User: Which surface of the target, a cupin type-2 domain-containing protein from Pseudomonadota, does this nanobody cover?

Target: MARHDFDPATAPPDGRPPAKERLFEGAAPWRGFVNGESLGGPVTILTYGNETPGEGPPLHVHPYDETFVVIEGRARFFVGRAVIDAGAGEVVMGPKGVPHRFENLGPGRLQTVDIHHSPRWIQTDL

Starting nanobody: QVQLQESGGGLVQPGGSLRLSCAASGSLFSITVMGWYRQTPGNQRELVATISITGNLYYADSLKGRFTISRENAENTVYLQMNSLKPEDTAIYYCKYIPWLRGLATPDYWGQGTQVTVSS

Structure prediction before any mutation:
Amino acid sequence: MARHDFDPATAPPDGRPPAKERLFEGAAPWRGFVNGESLGGPVTILTYGNETPGEGPPLHVHPYDETFVVIEGRARFFVGRAVIDAGAGEVVMGPKGVPHRFENLGPGRLQTVDIHHSPRWIQTDL
Amino acid sequence: QVQLQESGGGLVQPGGSLRLSCAASGSLFSITVMGWYRQTPGNQRELVATISITGNLYYADSLKGRFTISRENAENTVYLQMNSLKPEDTAIYYCKYIPWLRGLATPDYWGQGTQVTVSS
């Protein structure tokens, strides 16, 4: 029987303590971020939400991949020339160097969790 | 500070038309969306229409086909063309301006409202 994808001895602990940070507080829609470096890790996590059809961040680009997880509602993502509609439970990936944005399709609240494949939030607005 | 100036409301007969306008001025942020809401006494403000920064249009389902939102590119001005007006469209219409600032929570901005009354 296959056991596991790797031998644990090949990935020993490096001495980093476990860490906790607050991503958001208060009532939805939630907006917040935690840079990966404050957790001792390689990814930065954002959460973003709004309640207005058409609302969303303007076009921008990162020097790394970004993964969007739609938690609630529906969004239209613009990734380069592609247009991707996604709802709760769906995941969209924006490759590094490809300009992207998204907006709330409505009705109701949009909530996402956005994973930046970087220990810091880095972007160029377009 | 963002200031929204609404105009174009008034009294109109059923079946008539009105065009509302809303101009944003002051210390403008990057826009993410502008739009129109309306409110009748005793009720919450309800969505009428929005236009996103890419020009996508969103309408309340009940108003589809009678109202048209548009924007002038150079002036941060949004319009609501209202056709085939009915008494049930009587309300205060509010302009909404939603800014974008990376890493900052900013308030939504509302106009003072303009009254639309549809009565014969």

Advisor: It covers the target's loop from Thr52 to Pro58 and neighbouring strands bearing Tyr48, Arg101 and Glu103. Numbering is sequential along each chain, without an antibody scheme. All structures and binding effects here come from computation, not experiment.

User: Do the nanobody substitutions Thr54 to Ser, Asn56 to Ser and Gly103 to Leu weaken or strengthen binding?

Advisor: They strengthen predicted binding, making this candidate the running best. In CDR3, Gly103 only grazes the target's Trp121, whereas leucine packs against it and Gly32, Phe33, Leu46 and Tyr48. In CDR2, Ser54 trades a hydrogen bond to target Glu103 for one to Arg101 and touches Phe78, while Ser56 retains its bond to Glu103. Covering the hydrophobic patch plausibly helps, though no substitution is isolated.

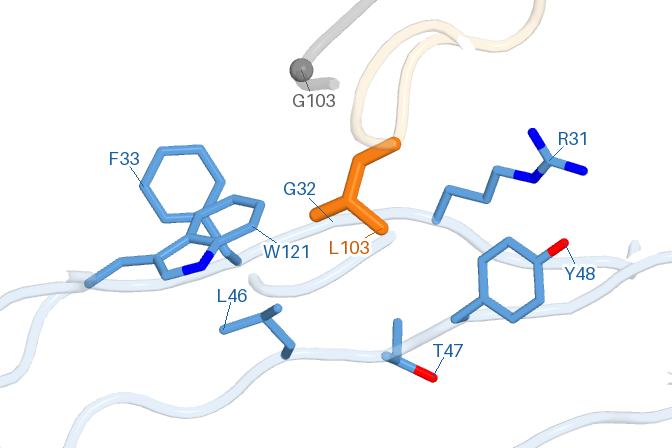
Gly103 to Leu near target Phe33, Leu46, Tyr48 and Trp121, with the old side chain gray, the new orange and target residues blue. Here and below, any dashes link polar atoms that lie close in one sampled model; the text counts only contacts that most of the models share.

User: Does a candidate with Ser56 to Arg and Leu103 to Ile outperform the running best?

Advisor: No, it is predicted to underperform. Arg56 loses the hydrogen bond to target Glu103 and brings positive charge near target Arg76. Isoleucine, branching closer to the backbone, reaches only Phe33 and Trp121 of the patch. Either change could hurt.

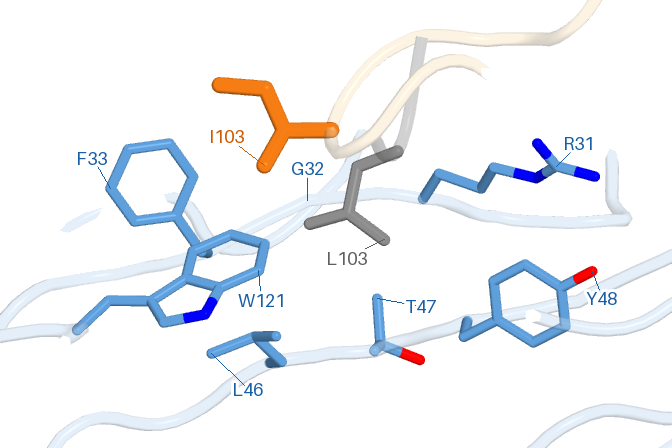
Leu103 to Ile near target Phe33, Leu46, Tyr48 and Trp121.

User: Do Ser54 to Asp, Ser56 to Thr and Ile98 to Thr represent an improvement?

Advisor: No, a large predicted regression, with no reliable bound structure. The serines normally bond to target Arg101 and Glu103, and CDR3's Ile98 rests on target Thr52 and Glu55. Aspartate near Glu103 may be repelled, and Thr98 offers less packing surface.

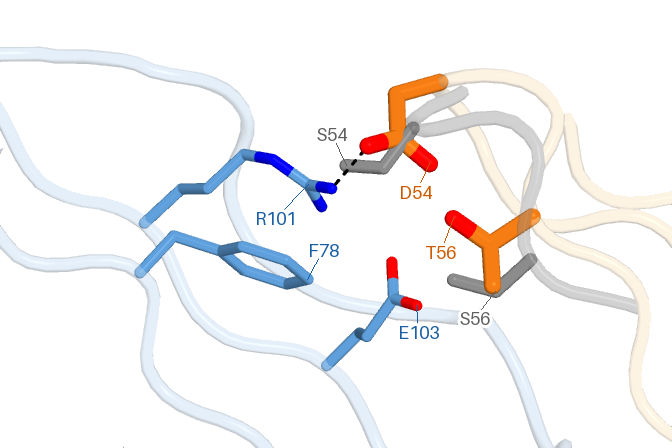
Ser54 to Asp and Ser56 to Thr near target Phe78, Arg101 and Glu103.

User: Suppose someone swaps Ser52 to Trp, Ile53 to Met and Tyr58 to Arg. Is that an upgrade?

Advisor: No, a steep predicted downgrade, leaving the placement uncertain. In the running best, Ser52 and Tyr58 both touch target Gly54 and hydrogen-bond to Glu103, while Ile53 lies against target Pro58 and Arg101. Tryptophan may be too large for the serine's space, but all three change together.

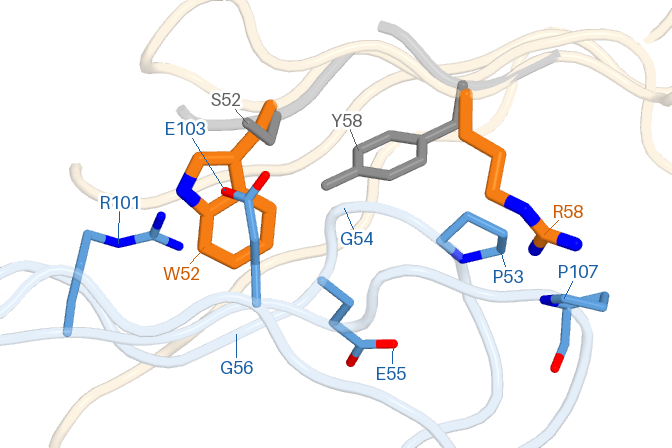
Tyr58 to Arg and Ser52 to Trp, overlaid on the earlier pose near target Pro53, Gly54 and Glu103.

User: Do Ser30 to Arg and Pro99 to Leu weaken or strengthen binding?

Advisor: They strengthen it in the prediction, and both carry forward. CDR1's Ser30 has no lasting contact, but the longer arginine reaches target Pro58 and hydrogen-bonds to the Leu126 backbone. Position 99 makes no steady contact either way, yet nanobody Leu104 and Thr106 gain contacts with target Arg31. Removing proline may let CDR3 settle differently, so either substitution could contribute.

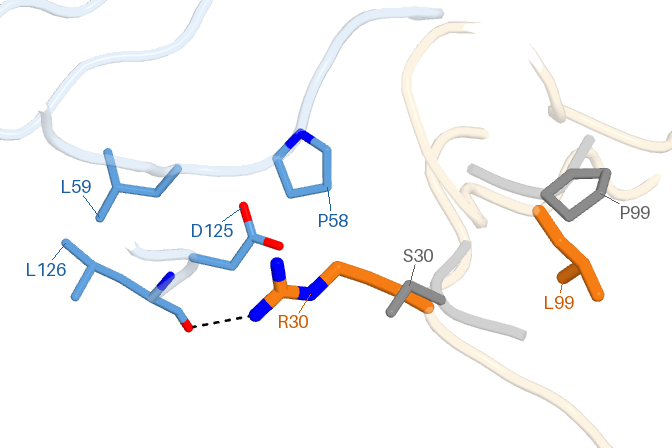
Ser30 to Arg and Pro99 to Leu, with target Pro58, Asp125 and Leu126.

User: Does the candidate with Thr32 to Tyr and Leu103 to Tyr outperform the running best?

Advisor: No, its predicted binding is weaker. Tyr32 keeps threonine's hydrogen bond to the target's Gly56 backbone and adds contacts along that loop. Tyr103 keeps leucine's packing and bonds to the target's Thr47 backbone. However, nanobody Arg30 loses its contacts and Ser52 loses its bond to target Glu103, suggesting that the rings displace other parts of the interface.

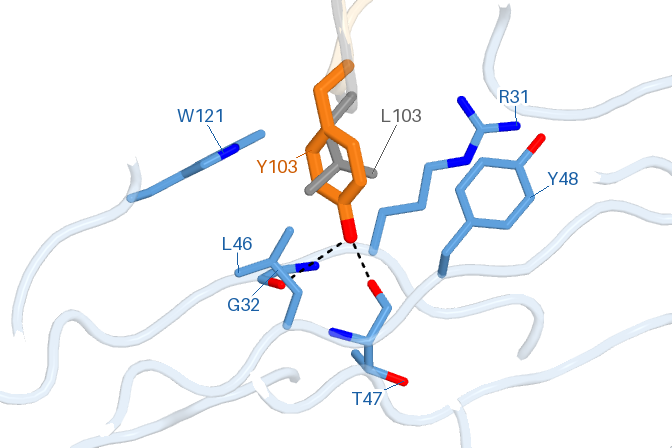
Leu103 to Tyr near target Leu46, Thr47, Tyr48 and Trp121.

User: Are Tyr58 to Ser and Lys96 to His an improvement?

Advisor: No, a major predicted regression, without a dependable binding arrangement. Tyr58 packs against target Pro53, Gly54, Glu103 and Leu105, a span serine cannot cover. CDR3's Lys96 only brushes target Thr52, so losing the ring is the likelier cause.

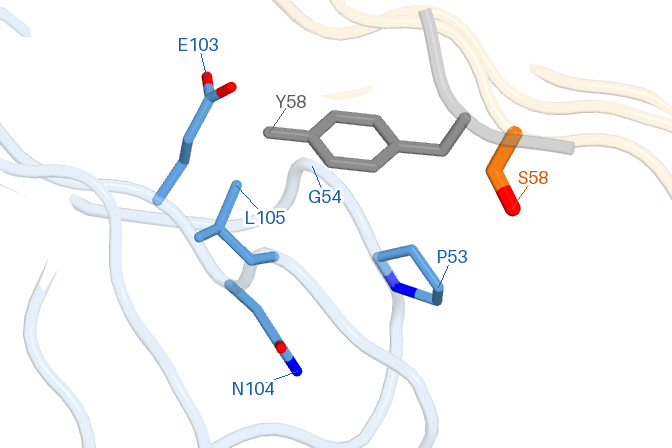
Tyr58 to Ser near target Pro53, Gly54, Glu103 and Leu105.

User: Would Thr50 to Leu be an upgrade?

Advisor: No, a severe predicted downgrade, and the complex cannot be modelled confidently. CDR2's Thr50 hydrogen-bonds to the target's Pro53 backbone. Leucine lacks the hydroxyl and may also crowd the loop.

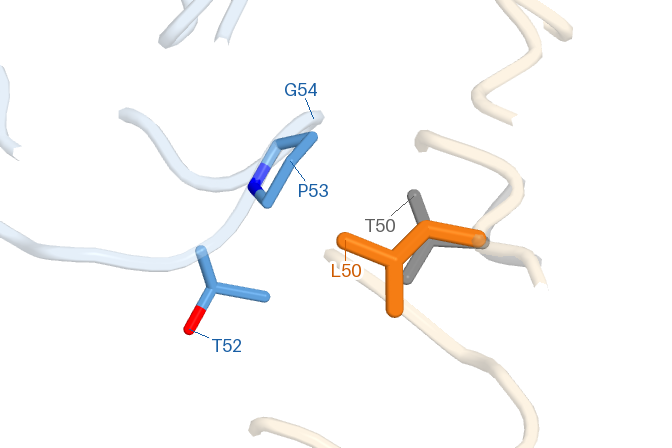
Thr50 to Leu, overlaid on the earlier pose beside target Thr52, Pro53 and Gly54.

User: Does Val33 to Ala weaken or strengthen binding?

Advisor: It greatly weakens predicted binding. CDR1's Val33 sits against target Gly54 and Glu55, while alanine scarcely reaches Gly54. Nanobody Arg30 and Thr32 also lose contacts, suggesting that valine helps seat the whole CDR.

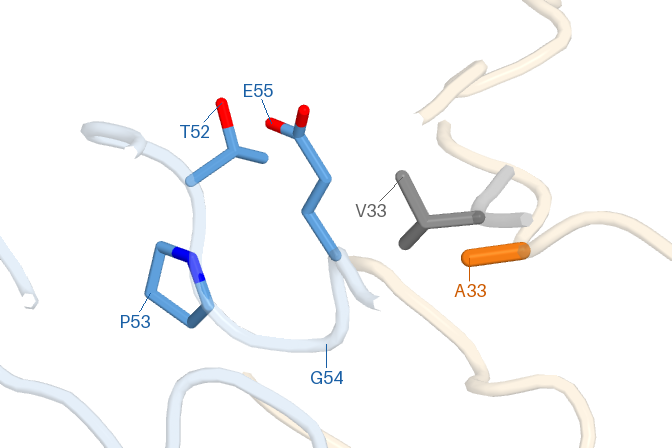
Val33 to Ala beside target Gly54 and Glu55.

User: Does combining Ser54 to Gln, Ser56 to Asp and Leu103 to Tyr outperform the running best?

Advisor: No, it is predicted to fall far behind. Gln54 loses the hydrogen bond to target Arg101 and the Phe78 contact. Asp56 forms a salt bridge with Arg101, but replaces a hydrogen bond to target Glu103 with likely charge repulsion. Tyr103 touches target Phe33 and Trp121 but leaves Leu46 and Tyr48. Each could share the blame.

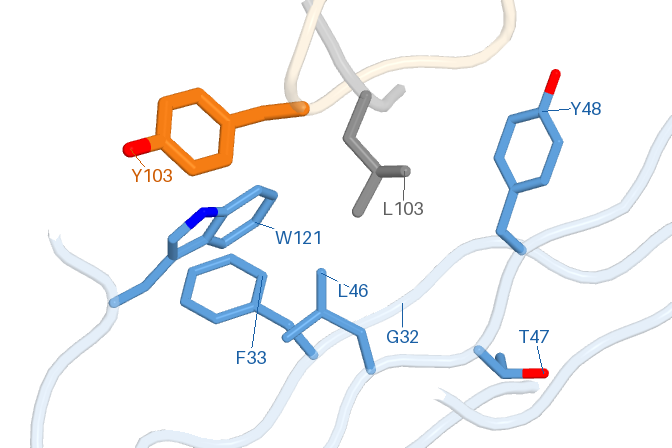
Leu103 to Tyr near target Phe33, Leu46, Tyr48 and Trp121.

User: Is Tyr58 to His alone an improvement?

Advisor: No, a large predicted regression. Histidine still touches target Pro53 and Leu105, but loses Gly54 and Glu103, including the hydrogen bond. This position apparently needs tyrosine's reach and hydroxyl as well as a ring.

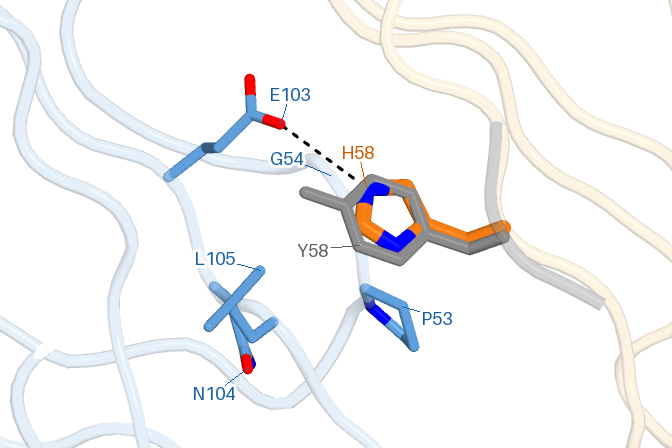
Tyr58 to His near target Pro53, Gly54, Glu103 and Leu105.

User: Suppose we swap Ile53 to Val and Tyr58 to Asn. Is that an upgrade?

Advisor: No, a sharp predicted downgrade, with no trustworthy placement. Valine shortens the side chain lying against target Pro58 and Arg101. Asparagine can hydrogen-bond, but probably cannot stretch from target Pro53 to Glu103 as tyrosine does.

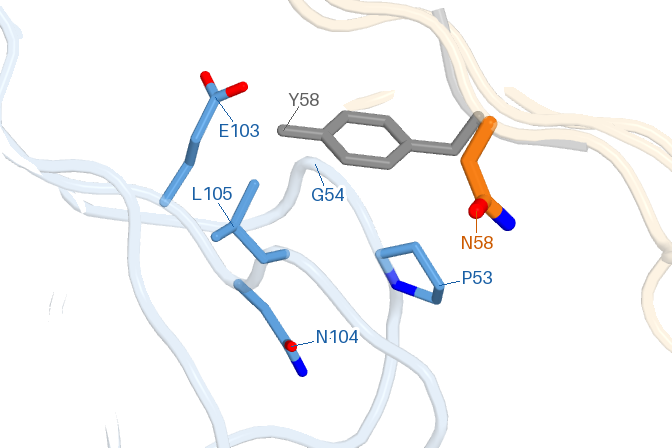
Tyr58 to Asn, overlaid on the earlier pose near target Pro53, Glu103 and Leu105.

User: Do Ile53 to Leu and Tyr58 to Arg weaken or strengthen binding?

Advisor: They weaken predicted binding substantially, again leaving the bound structure uncertain. Arginine could in principle pair with target Glu103, but lacks tyrosine's ring for packing on Pro53 and Leu105. Losing tyrosine may be explanation enough, so leucine's own effect is unknown.

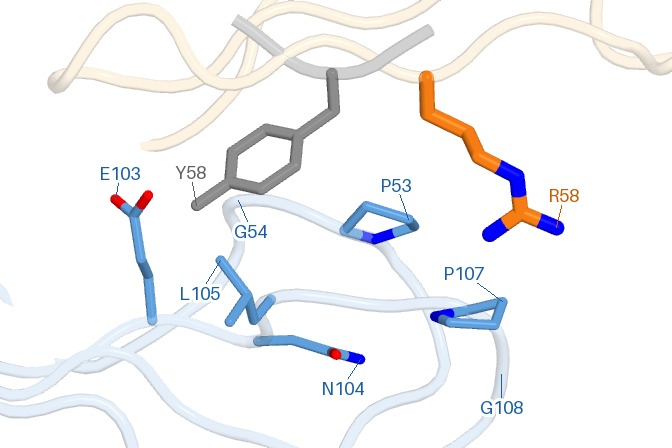
Tyr58 to Arg near target Pro53, Gly54, Glu103 and Leu105.

User: Does Thr32 to Val outperform the running best?

Advisor: Yes, it is predicted to outperform, and becomes the running best. Valine has threonine's shape with a methyl in place of the hydroxyl, giving up the bond to the target's Gly56 backbone and packing on Pro58. A compact nonpolar group may suit that proline ring. A few contacts disappear elsewhere, so the contacts only partly explain the gain.

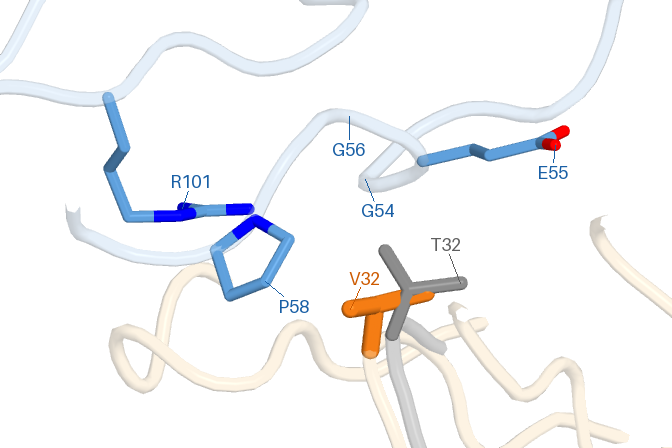
Thr32 to Val near target Gly56 and Pro58.

User: Does Val32 to Lys represent an improvement?

Advisor: No, a large predicted regression, with no convincing bound arrangement. A long, charged side chain probably fits poorly where valine meets target Pro58.

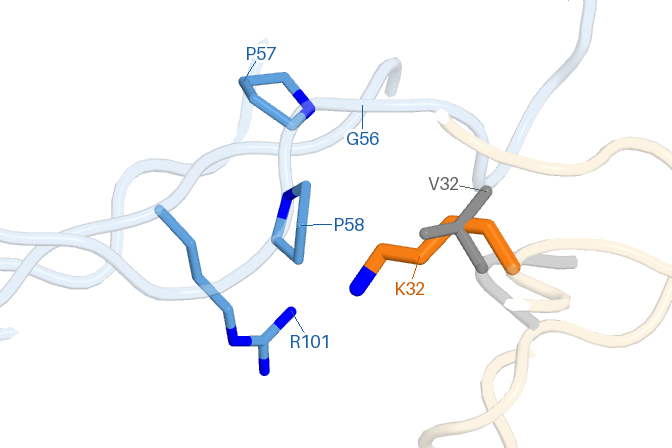
Val32 to Lys near target Gly56, Pro57 and Pro58.

User: Which design comes out best, and what does this target want?

Advisor: The best carries Ser30 to Arg, Thr32 to Val, Thr54 to Ser, Asn56 to Ser, Pro99 to Leu and Gly103 to Leu. It has a confidently modelled interface and far better predicted binding than the start.

Its sequence: QVQLQESGGGLVQPGGSLRLSCAASGSLFRIVVMGWYRQTPGNQRELVATISISGSLYYADSLKGRFTISRENAENTVYLQMNSLKPEDTAIYYCKYILWLRLLATPDYWGQGTQVTVSS

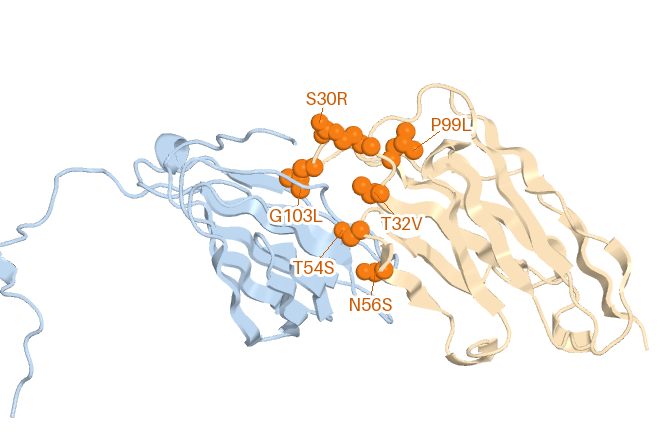
The final complex, with the target pale blue, the nanobody pale orange and side chains differing from the start as orange spheres.

The predictions favor a close fit around the target's Thr52 to Pro58 loop. Single substitutions give the firmest support: nanobody Tyr58 for its ring and hydroxyl, Thr50 for its hydrogen bond, and Val32 and Val33 for compact packing. Nanobody Ile98 and Trp100 also line this loop, though neither is tested alone.

Combined substitutions suggest small hydroxyl side chains at nanobody positions 52, 54 and 56, facing target Arg101 and Glu103, and leucine at 103, against target Leu46, Tyr48 and Trp121. Nanobody Arg30 adds a salt bridge to target Asp125 in the final model.

The predictions disfavor replacing nanobody Tyr58, shrinking Val33, or putting leucine at 50 or lysine at 32. More tentatively, they argue against charge at 54 or 56 and tyrosine at 32 or 103, even when these create new contacts.